# Fitting a nanobody to a phage tail assembly protein

How does a binder cover a greasy patch that is ringed with charges? Nonpolar side chains gain from being buried, while polar groups pay for leaving water unless they find a partner. Our target, a phage tail assembly protein from Fusobacteriaceae, poses this problem where its strands and helices meet. Nothing here has been made or measured: all structures and binding effects are computed predictions.

Target sequence: MKETNETEDKNIEEKAETQPKNIKPKIELKEDKVIVTLGGPITFNGEKIGKIELDFNSITGAEICEAESESLGKFFTPLPDVNYSTAYQAAIAAKASGIPFEAILELKSKDFRVITECTKGFLLG

Starting nanobody: QVQLVESGGGSVQAGGSLRLSCAASGRSISDYNMAWFRQAPGKERENVAVIVKVEDTEYYAESVKGRFTISRDNAKNTVYLQMNSLKPEDTAVYYCAAAEEPPYNFGRAEKYKYWGQGTQVTVSS

A model of the two together, with the target as the first chain:
Amino acid sequence: MKETNETEDKNIEEKAETQPKNIKPKIELKEDKVIVTLGGPITFNGEKIGKIELDFNSITGAEICEAESESLGKFFTPLPDVNYSTAYQAAIAAKASGIPFEAILELKSKDFRVITECTKGFLLG
Amino acid sequence: QVQLVESGGGSVQAGGSLRLSCAASGRSISDYNMAWFRQAPGKERENVAVIVKVEDTEYYAESVKGRFTISRDNAKNTVYLQMNSLKPEDTAVYYCAAAEEPPYNFGRAEKYKYWGQGTQVTVSS
């Protein structure tokens, strides 16, 4: 059937699947930094975010304390070991990348899970 | 505890293809970050590819990028390494490895607790 059904634009990308979905994030390691290319780029405050560079070695003790404070102020965790808190992991990722905590929280779920998993690996390492 | 057994190694002409398999038992591979490492004679063991348990995100060493593909089949509890466009420099013993902890540096062998015995790959000119 040729392309006459393109005009059925009532959510009709039908089974034709003309738009790709479920793009996985990609990870690269470069000079001890973790570079995540997002599967679902976002725009935050007018700025496009499509790649996040995590420099965990750059994080200061003050930034760790700030990340813990920000995460607890927004999402309380009852666990004594905050390193397992997804919110804390996201706040640490924000410090490691220079991307605002709020922008990390707006990442698509697949991208967010990869970002926090990498950060968890740093925190538990 | 997970046990890992590699298979599919052998001899092939340069430009050929091989598919390695890593059959796991004892635990589901879905609980692990899975990796392939290789060791050529007289060289240190090096990471080839990783498939992260979160979203099956893939990482490849630069020397194999575009030629090798890591994948896994949770139903068969098996990890694969498809190796195309093989070169004599790919000659090595290939090891499957697993880690429970999220990798901070995916290429660091000490983060992987569980290892197979290895399978030989020989690429002749």

Residues are numbered sequentially along each chain, with no antibody numbering scheme. The nanobody binds through its CDR2 and CDR3 loops. Every edit is to the nanobody, and each mutant is built on and compared with the best design so far, the incumbent.

## 1. Thr57→Val/Pro103→Ile/Gly107→Thr

Problem: Thr57 in CDR2 rests on the target's Lys26 and Ile27. In CDR3, Pro103 has no steady contact and Gly107 grazes target Leu29. What does editing all three do?

Solution: The modelled interaction gets much stronger, and this mutant becomes the incumbent. Val57 adds target Pro25 to its contacts, Ile103 brushes Gly121, and Thr107 settles against Leu29. Extra nonpolar contact probably helps, though the credit cannot be divided.

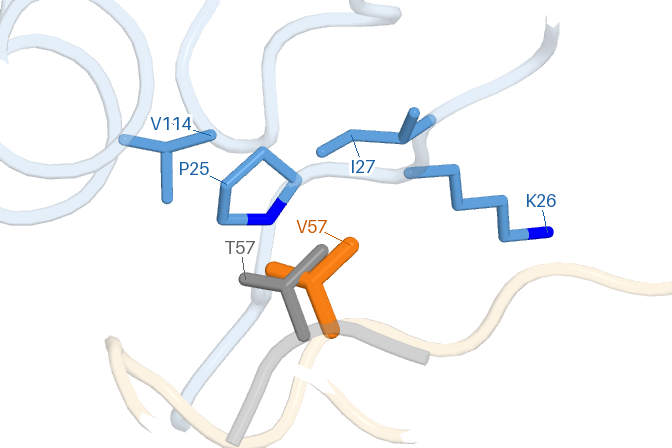
Thr57→Val beside target Pro25, Lys26, Ile27 and Val114, with the old side chain gray, the new one orange and the target's residues blue. The close-ups each come from a single predicted structure, whose polar contacts are dashed; some don't hold up in repeat predictions, and the text doesn't count them.

## 2. Glu55→Asp/Tyr59→Arg/Phe106→Tyr

Problem: Glu55 forms salt bridges with target Lys110 and Arg113. Tyr59 lies on the target's Glu28 and Leu29, and Phe106 on its Ile27 and Leu29. How do a shorter acid, a new charge and a hydroxyl fare?

Solution: Predicted binding is sharply reduced, and no reliable pose emerges. Without contacts to inspect, no single edit can be blamed.

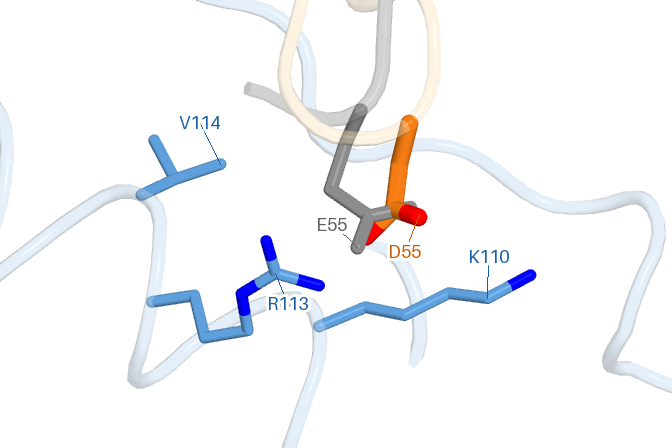
Glu55→Asp with target Lys110, Arg113 and Val114.

## 3. Tyr59→His/Tyr104→Val/Phe106→Tyr

Problem: Tyr59 and Phe106 both touch target Leu29, while Tyr104 in CDR3 sits against the target's Val34, Phe56, Cys118 and Phe122. What if all three aromatics change?

Solution: This is a far poorer predicted binder, with no trustworthy placement on the target. Disturbing so much ring packing at once is a plausible cause.

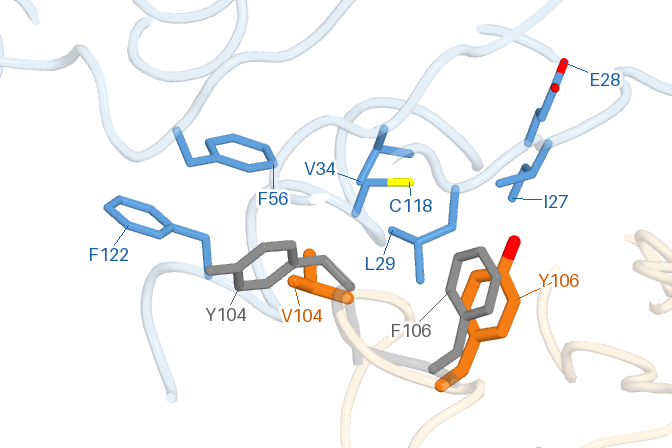
Tyr104→Val and Phe106→Tyr among target Ile27, Leu29, Val34, Phe56 and Phe122.

## 4. Asn105→Pro

Problem: Asn105 lies between two CDR3 aromatics and makes no steady target contact. Does proline make a difference here?

Solution: Predicted binding is greatly improved, giving a new incumbent. Pro105 only skims the target's Leu29 and Asp32, but neighboring Tyr104 gains packing on Asp32 and a hydrogen bond to its backbone. Proline restricts backbone rotation, so it may hold the loop in a shape that presents the tyrosine well.

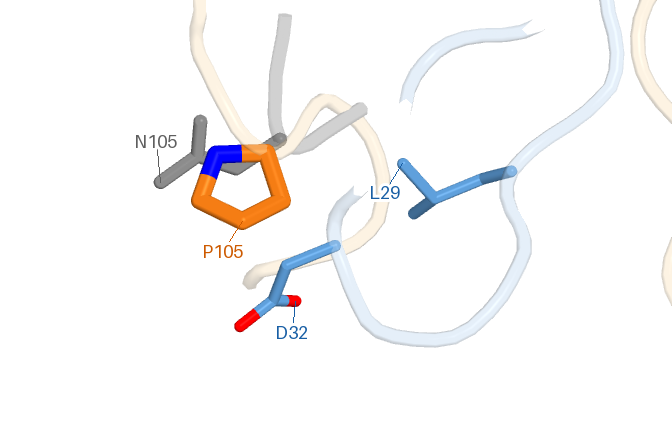
Asn105→Pro near target Leu29 and Asp32.

## 5. Val57→Ala/Glu101→Asp/Tyr104→Asp

Problem: Val57 now reaches target Val114 too. Glu101 in CDR3 meets the target's Tyr84, Lys120 and Leu124, and Tyr104 spans its Asp32, Val34, Phe56, Gly121 and Phe122. What do smaller side chains do?

Solution: The modelled interaction gets much weaker. Ala57 keeps only target Ile27 and Val114, Asp101 has no steady partner, and Asp104 retains just Gly121 and Phe122. New polar contacts elsewhere apparently cannot offset these losses.

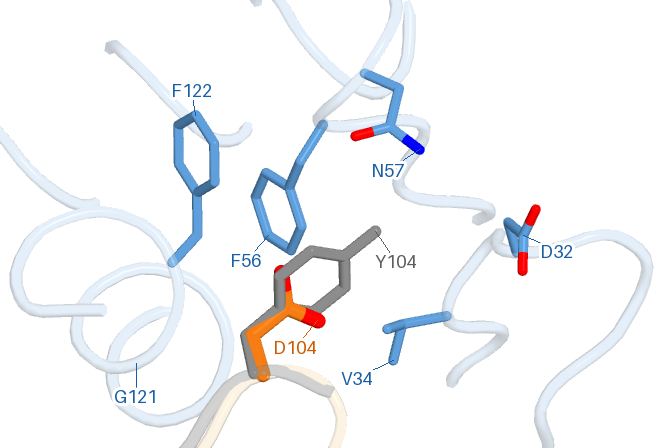
Tyr104→Asp with target Asp32, Val34, Phe56, Gly121 and Phe122.

## 6. Pro105→Arg

Problem: Pro105 lightly touches the target's Leu29 and acidic Asp32. How does a positive charge compare?

Solution: Predicted binding is reduced. Arg105 does form a salt bridge with Asp32, but Tyr104 loses its hydrogen bond to that residue's backbone. Proline's hold on the loop seems worth more than the ion pair.

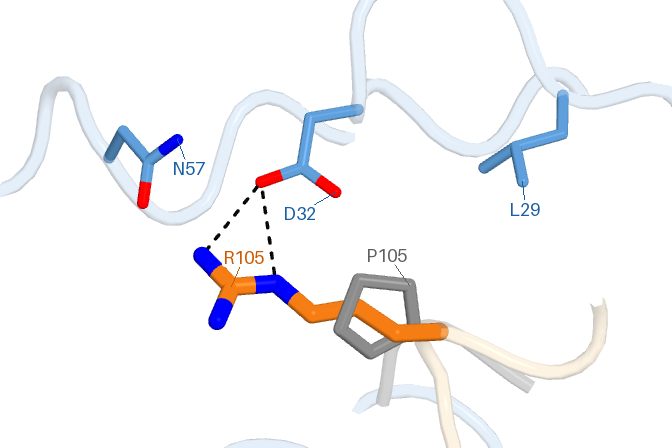
Pro105→Arg near target Leu29, Asp32 and Asn57.

## 7. Asp56→Arg/Ile103→Val

Problem: The backbone of the nanobody's Asp56 hydrogen-bonds to target Lys24, and Ile103 grazes target Gly121. What follows from reversing one's charge and trimming the other?

Solution: The mutant is a poorer predicted binder. The backbone bond survives, while Val103 has no steady contact. A positive charge near Lys24 may be unfavorable, but the edits are not separated.

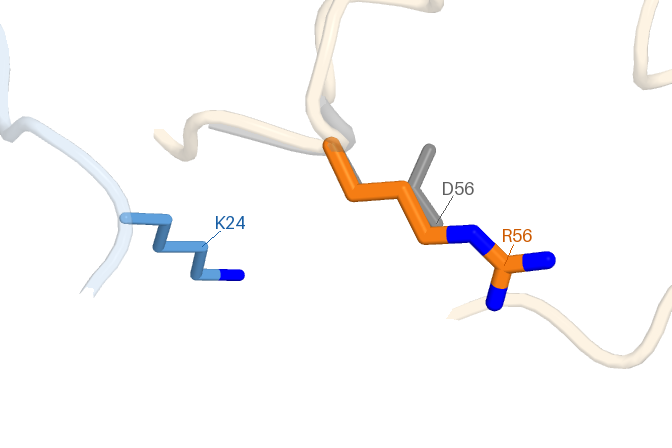
Asp56→Arg beside target Lys24.

## 8. Tyr104→Thr

Problem: Tyr104 hydrogen-bonds to target Asp32 and lies against Val34, Phe56, Gly121 and Phe122. Can a smaller hydroxyl-bearing residue do that job?

Solution: Predicted binding falls steeply. Thr104 touches only target Gly121, and Tyr59 loses some of its packing too. The ring likely supplies both nonpolar surface and the reach to place its hydroxyl, consistent with the valine and aspartate mutants.

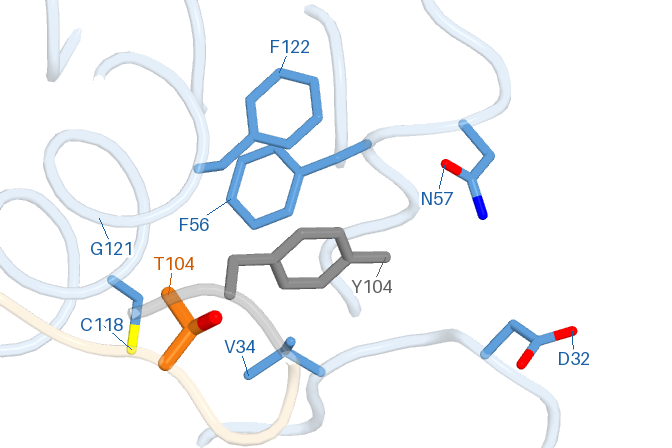
Tyr104→Thr with target Asp32, Val34, Phe56, Gly121 and Phe122.

## 9. Asp56→Leu/Pro102→Thr

Problem: Asp56 bonds to target Lys24 through its backbone, and Pro102 in CDR3 leans on the target's helix at Glu117, Lys120 and Gly121. What happens with leucine and threonine?

Solution: The modelled interaction weakens greatly. Leu56 keeps the backbone bond, but Thr102 holds only Gly121. Lost helix packing and a looser loop are possible reasons, as is the missing charge at 56.

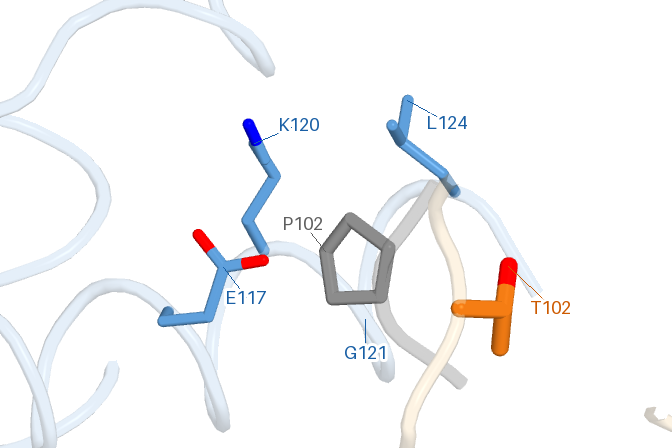
Pro102→Thr against target Glu117, Lys120, Gly121 and Leu124.

## 10. Val57→Trp/Phe106→Arg

Problem: Val57 contacts the target's Pro25, Lys26, Ile27 and Val114, and Phe106 covers its Ile27, Leu29 and Val34. How does this surface receive a large ring and a charge?

Solution: Predicted binding is far lower, and the pose is uncertain. Tryptophan may crowd its site, and arginine would put a charge on nonpolar side chains. Either could be responsible.

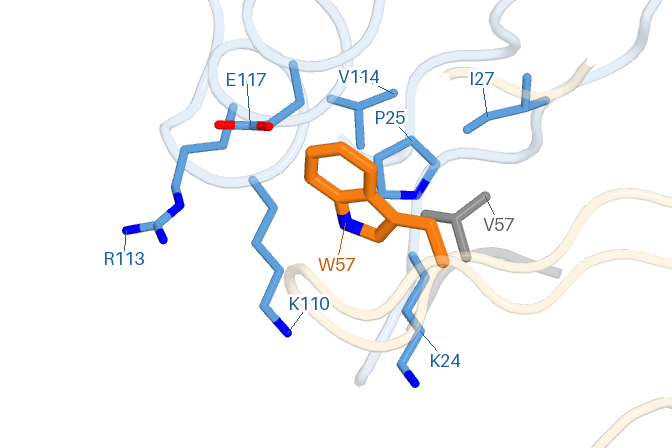
Val57→Trp near target Pro25, Ile27, Val114 and Glu117.

## 11. Phe106→Tyr/Lys111→Gly

Problem: Phe106 sits on target Ile27, Leu29 and Val34, while Lys111 in CDR3 hydrogen-bonds to the backbone of the target's terminal Gly125. What comes of adding a hydroxyl and removing a side chain?

Solution: The result is a much poorer predicted binder. Tyr106 trades its three partners for target Cys118, and Gly111 makes no steady contact. Both losses could contribute.

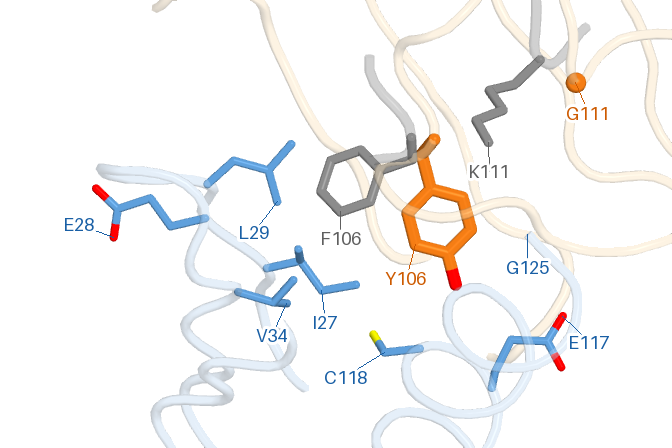
Phe106→Tyr and Lys111→Gly with target Ile27, Leu29, Val34, Cys118 and Gly125.

## 12. Asn33→Lys/Lys111→Leu

Problem: Asn33 in CDR1 just reaches target Glu117, and Lys111 bonds to target Gly125. What if the lysine moves to CDR1 and leucine takes its place?

Solution: Predicted binding drops a long way. Neither new residue finds a steady partner, and CDR2 loses packing on target Val114 and Ile27. Leucine's side chain cannot donate the lost hydrogen bond, which may be part of the cost.

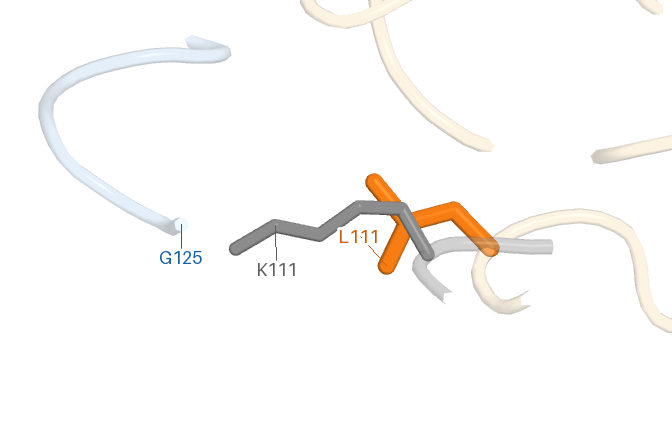
Lys111→Leu near target Gly125.

## 13. Glu101→Ile

Problem: Glu101 hydrogen-bonds to target Tyr84, pairs with Lys120 and rests on Leu124. How does a nonpolar residue fare?

Solution: The modelled interaction gets weaker. Ile101 makes no steady contact, so it appears to give up the polar bonds for nothing in return.

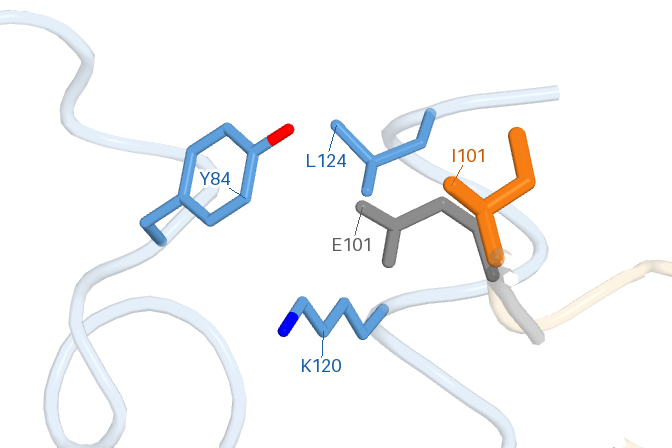
Glu101→Ile with target Tyr84, Lys120 and Leu124.

## 14. Val57→Thr

Problem: Val57 touches the target's Pro25, Lys26, Ile27 and Val114. Does swapping one methyl for a hydroxyl matter?

Solution: Restoring threonine reduces predicted binding. Thr57 keeps Lys26 and Ile27 but lets go of Pro25 and Val114. The two residues are nearly the same shape, which suggests a preference for nonpolar character.

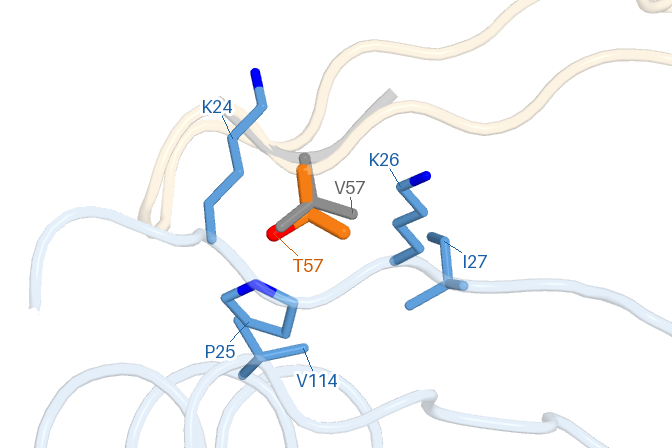
Val57→Thr beside target Pro25, Lys26, Ile27 and Val114.

## 15. Phe106→Tyr

Problem: Phe106 covers target Ile27, Leu29 and Val34. What does tyrosine do as the only edit?

Solution: One hydroxyl makes a much poorer predicted binder. Tyr106 merely brushes the target's Ile27, Glu117 and Cys118. The hydroxyl probably finds neither room nor a partner, displacing the ring. This edit might by itself explain the earlier mutants that carried it.

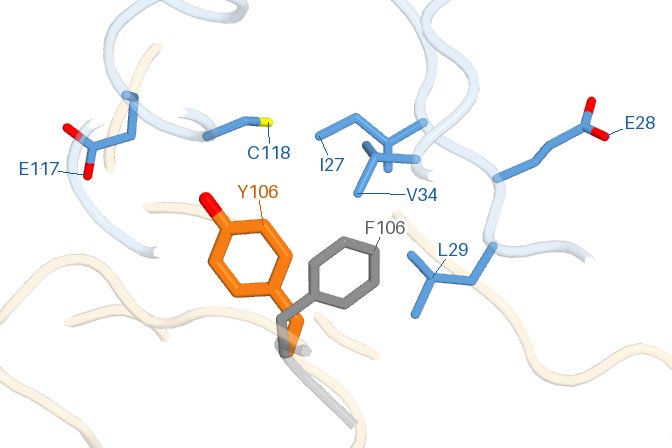
Phe106→Tyr among target Ile27, Leu29, Val34, Glu117 and Cys118.

## 16. Val52→Leu/Glu101→Arg

Problem: Val52 in CDR2 makes glancing contact with target Ile27 and Glu117, while Glu101 engages target Tyr84, Lys120 and Leu124. What do a longer side chain and a reversed charge bring?

Solution: Predicted binding is improved, and this mutant takes over as incumbent. Leu52 sits firmly on Ile27, although Val57 loses target Lys26 and Val114. Arg101 gives up the polar bonds and only grazes Leu124. The contacts point toward leucine as the helpful edit, but it is never tried alone.

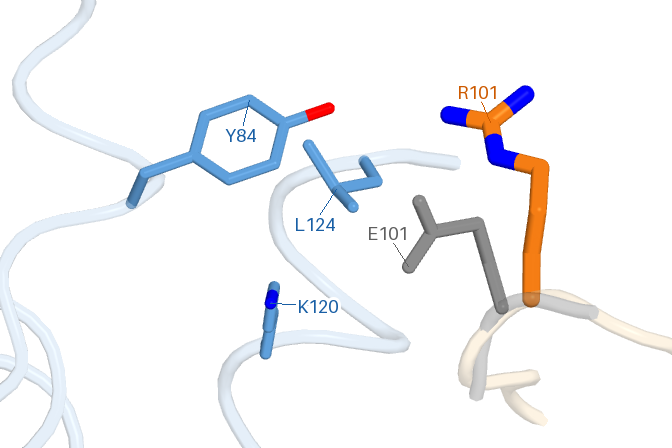
Glu101→Arg with target Tyr84, Lys120 and Leu124.

## 17. Tyr59→Pro/Arg101→Tyr

Problem: Tyr59 lies along the target's strand at Ile27, Glu28 and Leu29, and Arg101 skims target Leu124. How do proline and tyrosine compare?

Solution: The modelled interaction gets weaker. Pro59 reaches only Ile27, Tyr101 has no steady contact, and Lys111 loses its bond to target Gly125. Reduced coverage of the strand may contribute, though the edits are not separated.

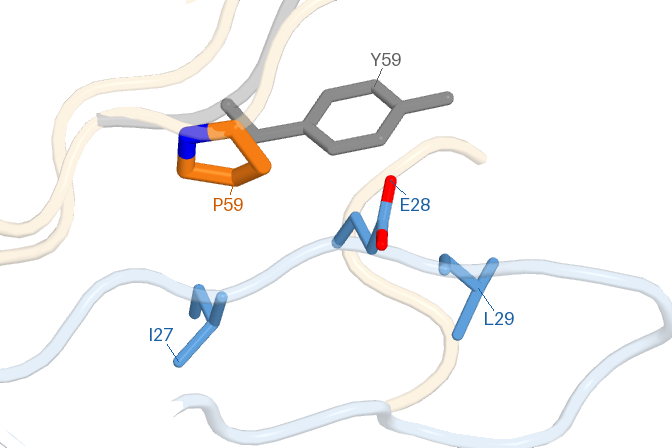
Tyr59→Pro along target Ile27, Glu28 and Leu29.

## What this target wants

The best design overall is mutant 16, which carries Val52→Leu/Thr57→Val/Glu101→Arg/Pro103→Ile/Asn105→Pro/Gly107→Thr. It is a far better predicted binder than the start, with a confidently modelled interface.

Final nanobody: QVQLVESGGGSVQAGGSLRLSCAASGRSISDYNMAWFRQAPGKERENVAVILKVEDVEYYAESVKGRFTISRDNAKNTVYLQMNSLKPEDTAVYYCAAAERPIYPFTRAEKYKYWGQGTQVTVSS

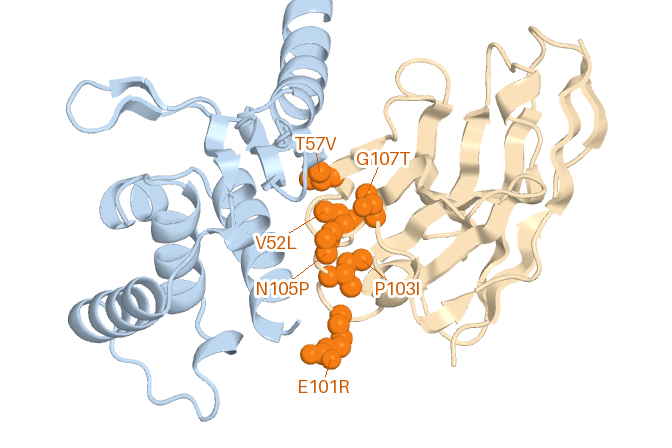
The final complex, with the target pale blue, the nanobody pale orange and side chains that differ from the start as orange spheres.

The predictions favor close nonpolar cover of the target's Ile27, Leu29 and Val34, supplied by the nanobody's Leu52, Val57, Tyr59, Phe106 and Thr107. Single edits support phenylalanine at 106 and valine at 57. They also support Tyr104, which lies on target Phe56 and Phe122 and bonds to the Asp32 backbone, and Pro105, which probably shapes the loop.

The favored design also rests Val54 and Pro102 on the target's helix. Around the rim, Glu55 pairs with target Lys110 and Arg113, Glu58 pairs with Lys24, and Lys111 bonds to Gly125. None of these positions is tested alone, so their individual worth is less certain.

The predictions argue against a hydroxyl at 57 or 106, a small residue at 104, and trading Pro105 for a salt bridge.